# Recognizing a strand edge on a leucine-responsive regulatory protein

An exposed β-strand poses a particular problem in recognition. Its backbone offers hydrogen bonds to almost any other strand, so selectivity must come from the surrounding side chains. On the leucine-responsive regulatory protein from Alphaproteobacteria, such a strand lies beside a helical surface, and a binder has to fit both.

The target sequence is: MLDSTDTRLLSALQKDAHLTAHQLGEMLNLSPSQAGRRRQRLEAEGYITGYAARLDPLKLGLQVQGFIQVHLGTHGPEQSASFARMVDTRPEITSAWTMTGEADYLLHVYCDDLSALNRLLHQVILPHPAVARVHSQIVMDQLKRDAPLPT

The starting minibinder, of 68 residues, is: SEKEVTISLFYSKKENVYLYVEAKRLEEGKYKVTIDKNGDVESKIIYAKDPHEVMRFMLSIYEEFKSQ

Co-folded model of the target and the binder:
Amino acid sequence: MLDSTDTRLLSALQKDAHLTAHQLGEMLNLSPSQAGRRRQRLEAEGYITGYAARLDPLKLGLQVQGFIQVHLGTHGPEQSASFARMVDTRPEITSAWTMTGEADYLLHVYCDDLSALNRLLHQVILPHPAVARVHSQIVMDQLKRDAPLPT
Amino acid sequence: SEKEVTISLFYSKKENVYLYVEAKRLEEGKYKVTIDKNGDVESKIIYAKDPHEVMRFMLSIYEEFKSQ
Repeated sequence: MLDSTDTRLLSALQKDAHLTAHQLGEMLNLSPSQAGRRRQRLEAEGYITGYAARLDPLKLGLQVQGFIQVHLGTHGPEQSASFARMVDTRPEITSAWTMTGEADYLLHVYCDDLSALNRLLHQVILPHPAVARVHSQIVMDQLKRDAPLPT
Repeated sequence: SEKEVTISLFYSKKENVYLYVEAKRLEEGKYKVTIDKNGDVESKIIYAKDPHEVMRFMLSIYEEFKSQ
């Protein structure tokens, strides 16, 4: 169970993962050793699942960001598993969710350009036997990015 | 038969100033493009052998709208 000091520590780390035990201690009114032990416990208990760099897609040449809504025409465990396996093979697809409502899947994609997006749609997604409809949405502006989870 | 394909974009400058563009494939090489500028809606048929051409057309409308 998280106490209030734990949630403050998690909030601080989500904003700056480079904070040292000393800096965390100063922020939380803990000794550096107390702050370090709390961080290690939260890691061991799975509240902190890892650390990763955030990258700028445009600087990497990923000019197109989109969301693809996919409706399967045939539903069933084998069709869903087959579609999920196809999704796992594509590095352009950075996130995927099963959805309630109209679409069965929502895919978040980054592609080099429109040509690459079209190839993903027409040579990978649409040919899949389970797929009946796709609706791709091209991102014009990303208004908010990578905000911390509320704690 | 033929699977449904739709491509869209939405861009908002401010309240009541927006662009929505949608391209729906009617058949191979033929698209209905609907353009909504601030509630003024028009549609046109675009013929394109390559879907990439339709996307470029949609983005050209966006770039013009953004620059105004």

All structures and binding outcomes here are computed predictions, and none is measured in an assay.

At the start, the binder's first strand pairs through the backbones of E4, T6 and S8 with target A132, V134, S136 and I138. The binder's helix lays P51, H52, M55 and L59 against the target's helical surface, and its Y62 reaches target M140. Each step is compared with the working design, the best variant up to that point.

## Step 1: K3→Y/R25→M/L59→Y

The K3→Y/R25→M/L59→Y variant may well bind less tightly than the starting design, according to the prediction. Binder K3, in a loop, originally hydrogen-bonds to the backbone of target L126, H128 and V131. On the second strand R25 grazes target H122, while L59 rests on target L114. The variant cannot be placed reliably, so no single substitution can be blamed, and all are dropped.

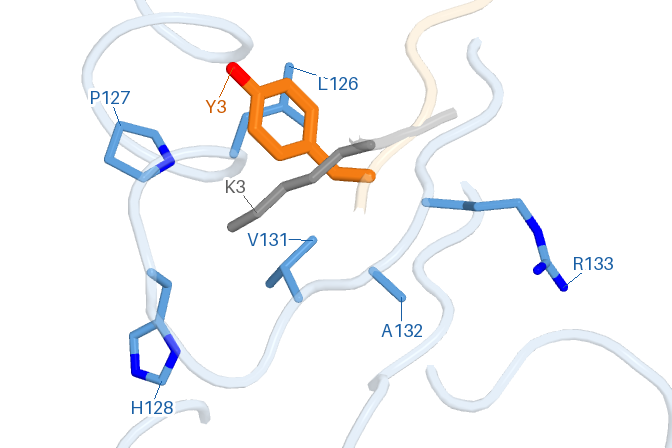
K3→Y near target L126, H128 and V131, with the old side chain gray, the new one orange and target residues blue. The close-ups each come from a single predicted structure, whose polar contacts are dashed; the text goes by what most predictions agree on, which may be fewer bonds.

## Step 2: S8→N

Set against the working design, S8→N is predicted to bind worse and is not kept. Binder S8 lies against target H135 and hydrogen-bonds to it, within the paired strand. Asparagine is also polar, but its longer amide may not fit the same geometry. The variant's pose is too uncertain to confirm this.

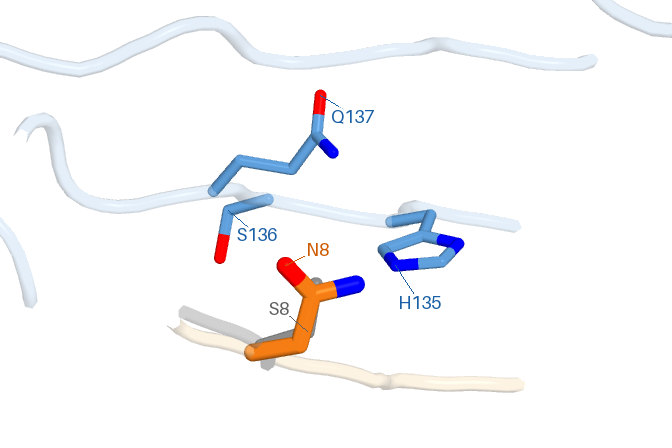
S8→N beside target H135, S136 and Q137.

## Step 3: F10→S

With F10→S in place, predicted binding is about the same. Both side chains at this first-strand position only brush target M140, which suggests that the ring adds little. Binder K3 loses its contact with target A132 at no evident cost. The working design keeps F10.

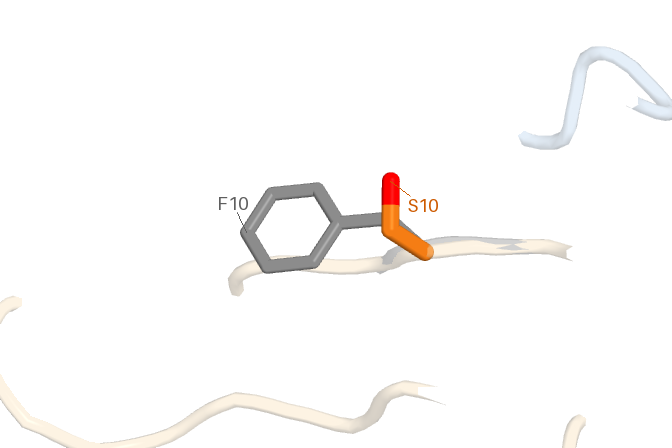
F10→S, with no target residue near enough to draw.

## Step 4: S8→R

Carrying S8→R, the modelled binder plausibly binds far worse, and serine stays. A long, charged side chain replaces the hydroxyl that bonds to target H135. No dependable pose emerges, but the series from serine through asparagine to arginine suggests a cost that grows with size.

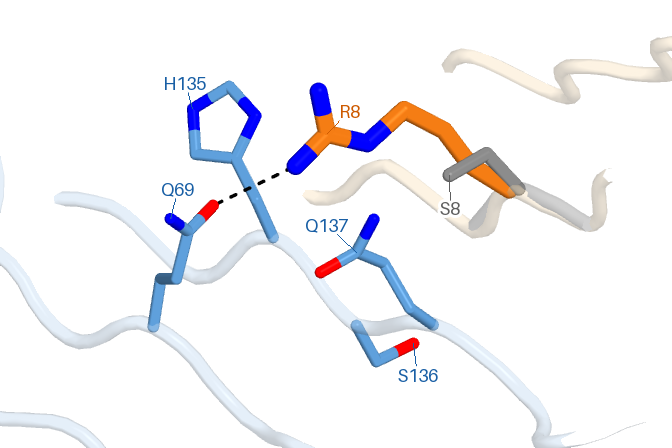
S8→R with target Q69, H135, S136 and Q137.

## Step 5: H52→E

For the H52→E variant, predicted binding probably improves by a wide margin. On the binder's helix, histidine contacts target L114. Glutamate keeps that contact and also meets target S115, forming a hydrogen bond. A carboxylate is a good acceptor, so this bond likely explains the gain, which comes although binder K3 parts from target A132. E52 enters the working design.

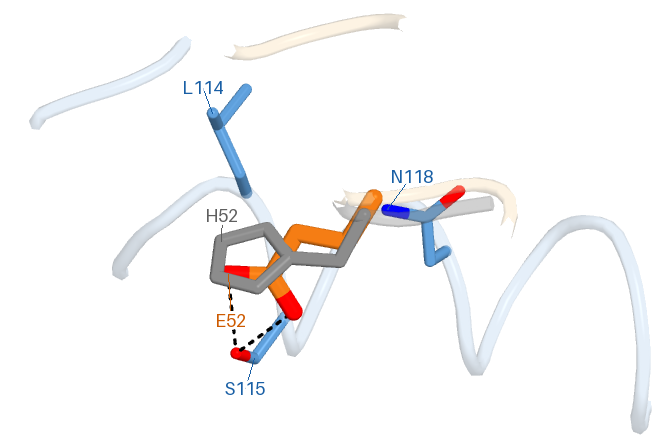
H52→E beside target L114, S115 and N118.

## Step 6: S8→N/L59→G

The S8→N/L59→G variant is expected to bind far less tightly than the working design and is discarded. Its placement is unresolved. Glycine removes the leucine side chain that now touches target L114 and M140, and it tends to destabilize helices. Either effect could add to the cost already seen for S8→N.

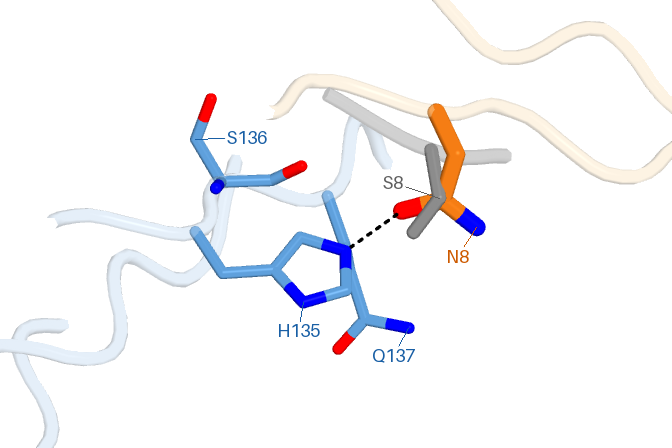
S8→N with target H135, S136 and Q137.

## Step 7: L9→N/F10→I/P51→S

Relative to the working design, L9→N/F10→I/P51→S is far worse in computed binding and is not adopted. Beforehand, binder L9 lies against target M140, F10 skims it, and P51 meets target H122. Putting a polar amide beside methionine is a possible cause, but without a trustworthy pose the three effects cannot be separated.

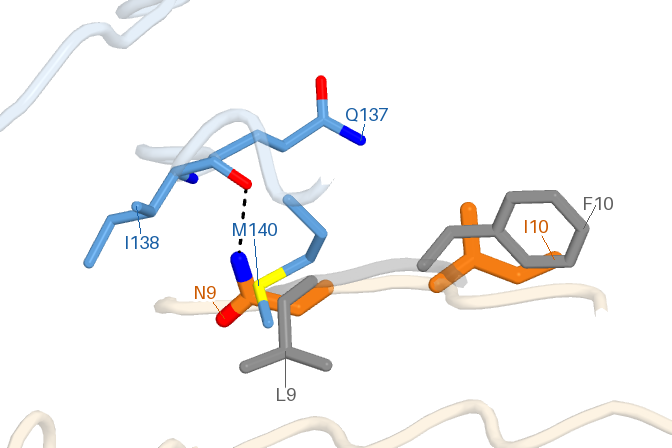
L9→N/F10→I near target Q137, I138 and M140.

## Step 8: V5→L/S12→K

With V5→L/S12→K in place, predicted binding is stronger, and both substitutions are carried forward. Binder V5 touches target L126 and V134, and the longer leucine also reaches target H122. Binder E52 gains a contact with target N118. Position 12, farther along the strand, has no lasting contact before or after. Fuller nonpolar packing by leucine is thus the likelier cause, though it is not tested alone.

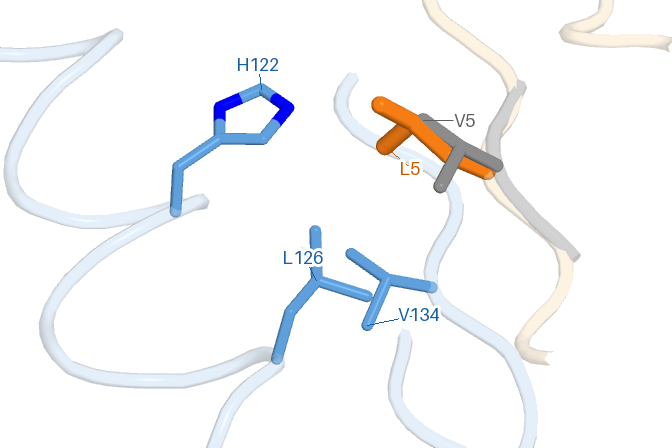
V5→L among target H122, L126 and V134.

## Step 9: P51→Y/Y62→M

Given P51→Y/Y62→M, the binder plausibly binds worse in the prediction, and the pair is set aside. These helix positions keep their respective target partners, H122 and M140. Elsewhere, binder L9 replaces I7 in contacting target I138, and binder M55 loses target L117. The changed bulk may shift how the binder sits.

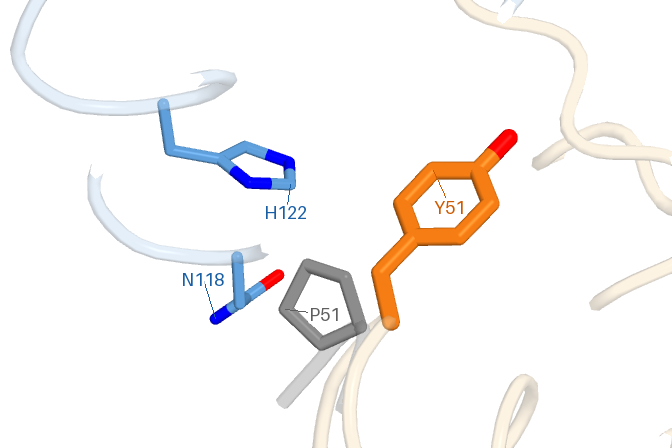
P51→Y beside target N118 and H122.

## Step 10: M55→Q/L59→F

For M55→Q/L59→F, computed binding probably deteriorates sharply, so neither is kept. Binder M55 spans target L114, L117 and N118, whereas glutamine keeps L114 and hydrogen-bonds to N118 but gives up L117. F59 adds target I138 to the leucine's contacts, yet binder Y11 loses target M140 and binder E52 loses target L114. The new contacts apparently fail to repay the disturbed nonpolar packing.

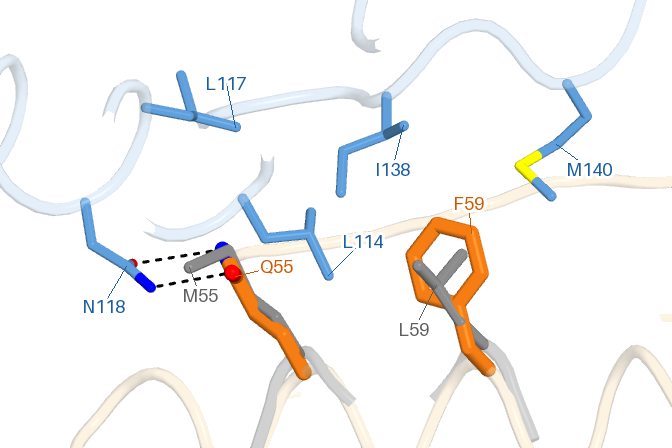
M55→Q/L59→F with target L114, L117, N118, I138 and M140.

## Step 11: K3→E/L9→P

The K3→E/L9→P variant may well bind far less tightly, as modelled, and is dropped. Its pose is uncertain, but chemistry suggests two causes. Glutamate cannot donate lysine's hydrogen bonds to the target backbone. Proline removes the leucine that meets target M140 and may distort the pairing strand.

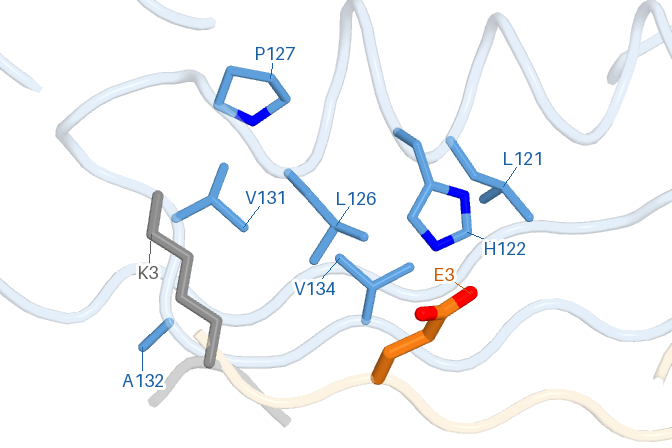
K3→E, laid onto the earlier design's pose, near target L126, V131 and A132.

## Step 12: F10→V

Compared with the working design, F10→V is predicted to bind worse, so F10 remains. Valine, like phenylalanine, makes only glancing contact with target M140, and binder E52 gains a backbone hydrogen bond to target N118. The contacts do not explain why valine is costly where serine is tolerated.

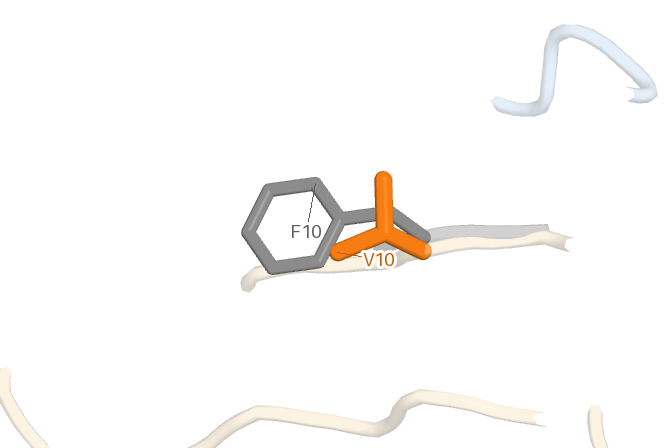
F10→V, with no target residue close enough to show.

## Step 13: K3→R/E4→K/R25→M

With K3→R/E4→K/R25→M in place, predicted binding is much weaker, and the set is rejected. Binder R3 adds a hydrogen bond to the backbone of target P129 but trades packing against target L126 and V131 for A132. M25 loses the arginine's faint contacts with target H122 and L126. K4 preserves strand pairing but puts a positive charge beside target R133, so repulsion is a reasonable, unproven explanation.

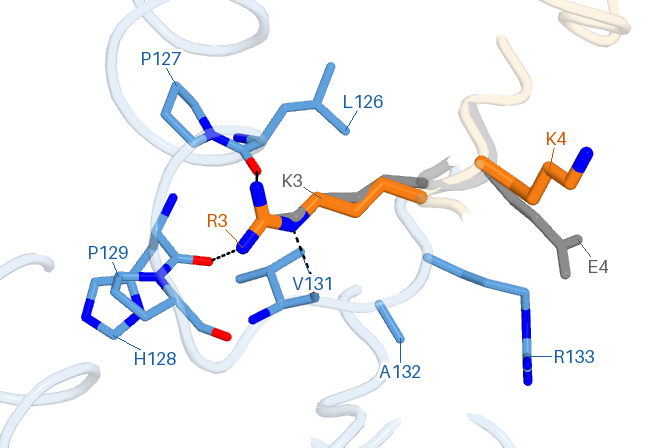
K3→R/E4→K near target L126, P129, A132 and R133.

## Step 14: T6→I

With T6→I, the modelled binder plausibly binds about as well as before. Either residue lies against target H135 and pairs through its backbone with target V134 and S136. Both are β-branched and suit a strand, and the hydroxyl appears dispensable. The working design is unchanged.

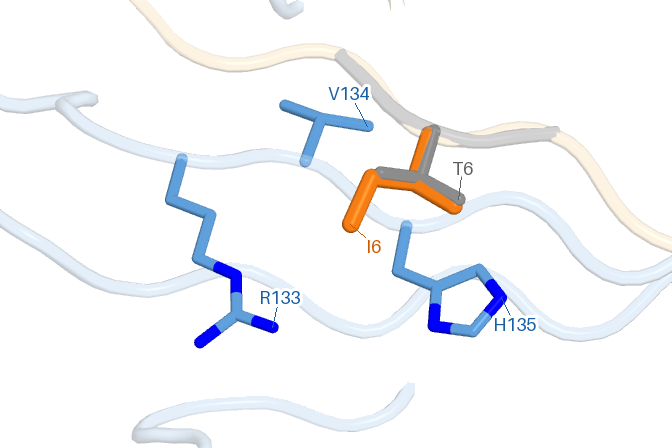
T6→I beside target R133, V134 and H135.

## Step 15: K3→P/T6→I/P51→S

For K3→P/T6→I/P51→S, predicted binding probably improves, and all three join the working design. Binder P3 gives up lysine's hydrogen bonds but nestles against target L126, V131 and A132. S51 keeps the contact with target H122 and hydrogen-bonds to both it and N118, while E52 gains a backbone bond to target N118. Since T6→I alone is neutral, the gain likely comes from position 3, position 51 or both.

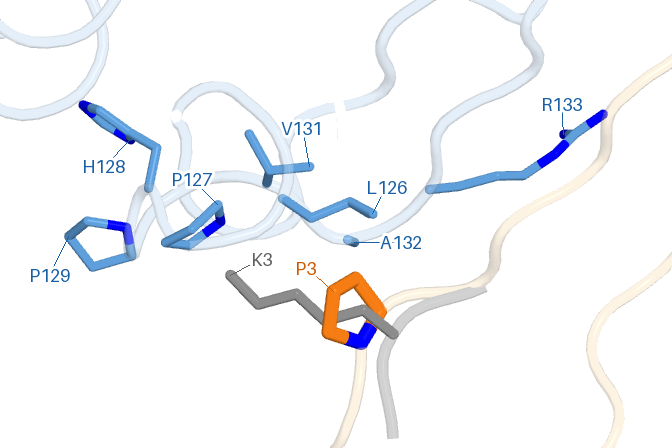
K3→P near target L126, V131 and A132.

## Step 16: S51→D

Against the working design, S51→D comes out worse in predicted binding, and serine is retained. Aspartate still touches and bonds to target H122 but loses the bond to target N118. A small hydroxyl, able to donate and accept, seems better suited to bridging the two.

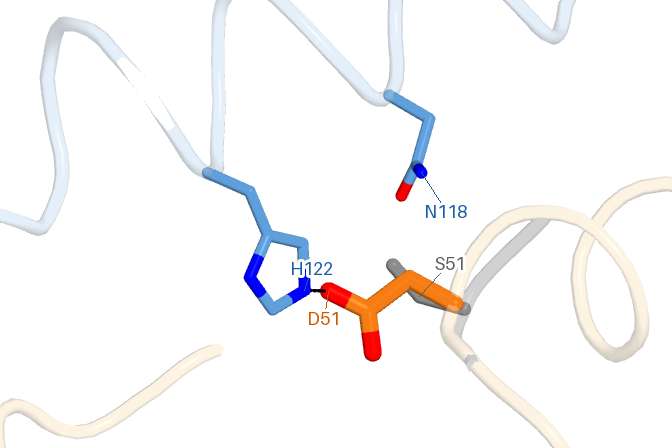
S51→D beside target N118 and H122.

## Step 17: P3→S/L9→E

With P3→S/L9→E in place, binding is expected to be far weaker, and neither is adopted. Binder S3 bonds to the backbone of target V131 but loses proline's packing against L126 and V131. E9 still meets target M140, now setting a charge against a nonpolar side chain. Binder S51 also loses its bond to target N118. Any of these may contribute.

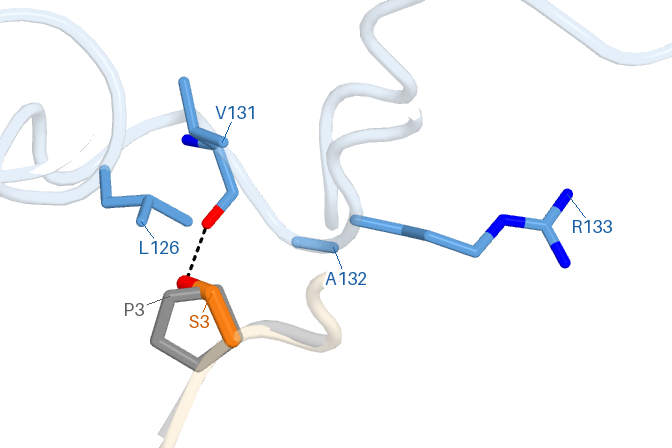
P3→S near target L126, V131, A132 and R133.

## Step 18: I6→T/F10→Y/L59→I

Bearing I6→T/F10→Y/L59→I, the binder plausibly binds the same in the prediction, so the working design stands. T6 maintains strand pairing, and Y10 only skims target I138 and M140. I59 touches target L114 more lightly than leucine does, which suggests some latitude there.

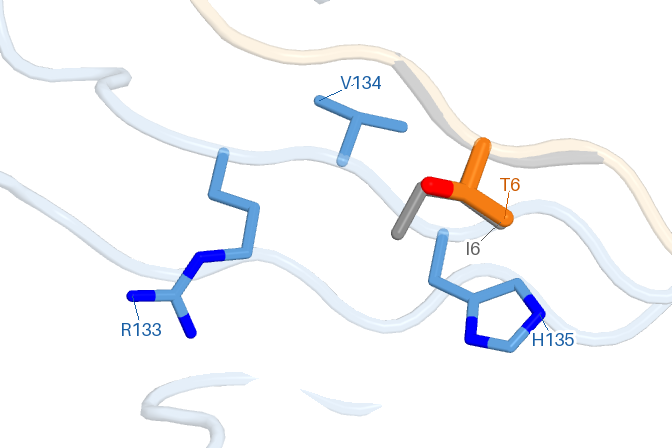
I6→T beside target R133, V134 and H135.

## Step 19: I6→F/S51→Y/L59→M

For I6→F/S51→Y/L59→M, computed binding probably deteriorates greatly, and the set is dropped. Binder F6 adds a contact with target R133, and M59 exchanges target L114 for M140. Y51 still touches target H122 but loses serine's hydrogen bonds. That loss fits the result for S51→D, though its share here is unknown.

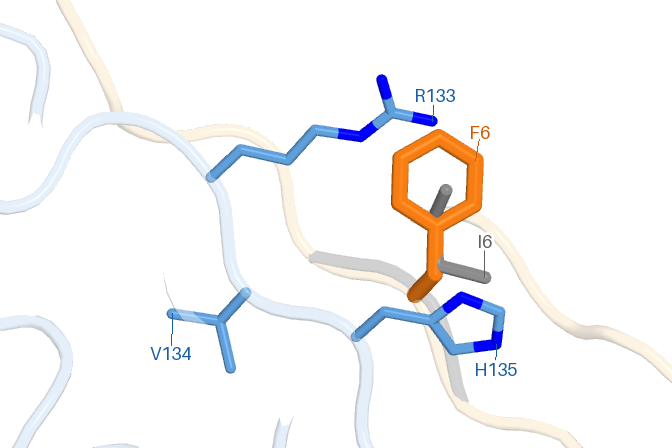
I6→F beside target R133, V134 and H135.

## The resulting design: K3→P/V5→L/T6→I/S12→K/P51→S/H52→E

The best design overall is that of step 15. It is predicted to bind far better than the start, and its interface is modelled with confidence.

Its sequence is: SEPELIISLFYKKKENVYLYVEAKRLEEGKYKVTIDKNGDVESKIIYAKDSEEVMRFMLSIYEEFKSQ

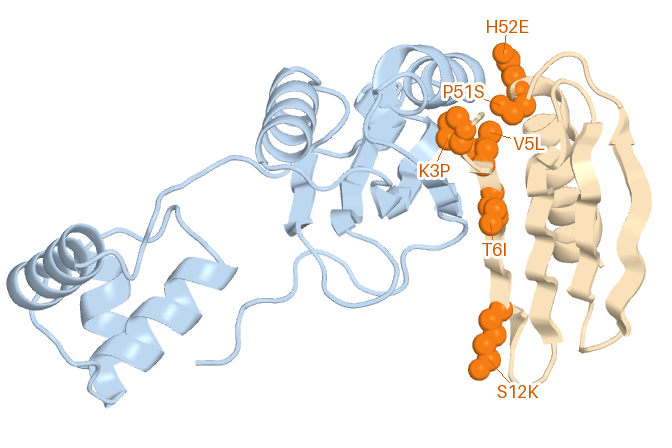
The final complex, with the target pale blue, the binder pale orange and side chains that differ from the start as orange spheres.

## What this target wants from a binder

The predictions favor a strand paired with the target's edge through binder positions 4, 6 and 8. Position 8 does best with serine beside target H135, and position 6 accepts threonine or isoleucine. Combined substitutions point, less firmly, to glutamate at 4 beside target R133, proline at 3 and leucine at 5 against target L126, and leucine at 9 against target M140, which binder Y11 and Y62 also touch.

On the binder's helix, they favor hydrogen-bonding groups next to nonpolar ones. Glutamate at 52, bonded to target S115, gives the clearest gain from a single substitution, and serine at 51 bridges target N118 and H122. Methionine at 55 and leucine at 59 cover target L114.

The predictions disfavor asparagine or arginine at binder position 8, aspartate at 51 and valine at 10. Lysine at 4, polar residues or proline at 9, methionine at 25, tyrosine at 51, glutamine at 55, and glycine or aromatic rings at 59 also merit caution, although each appears only alongside other substitutions.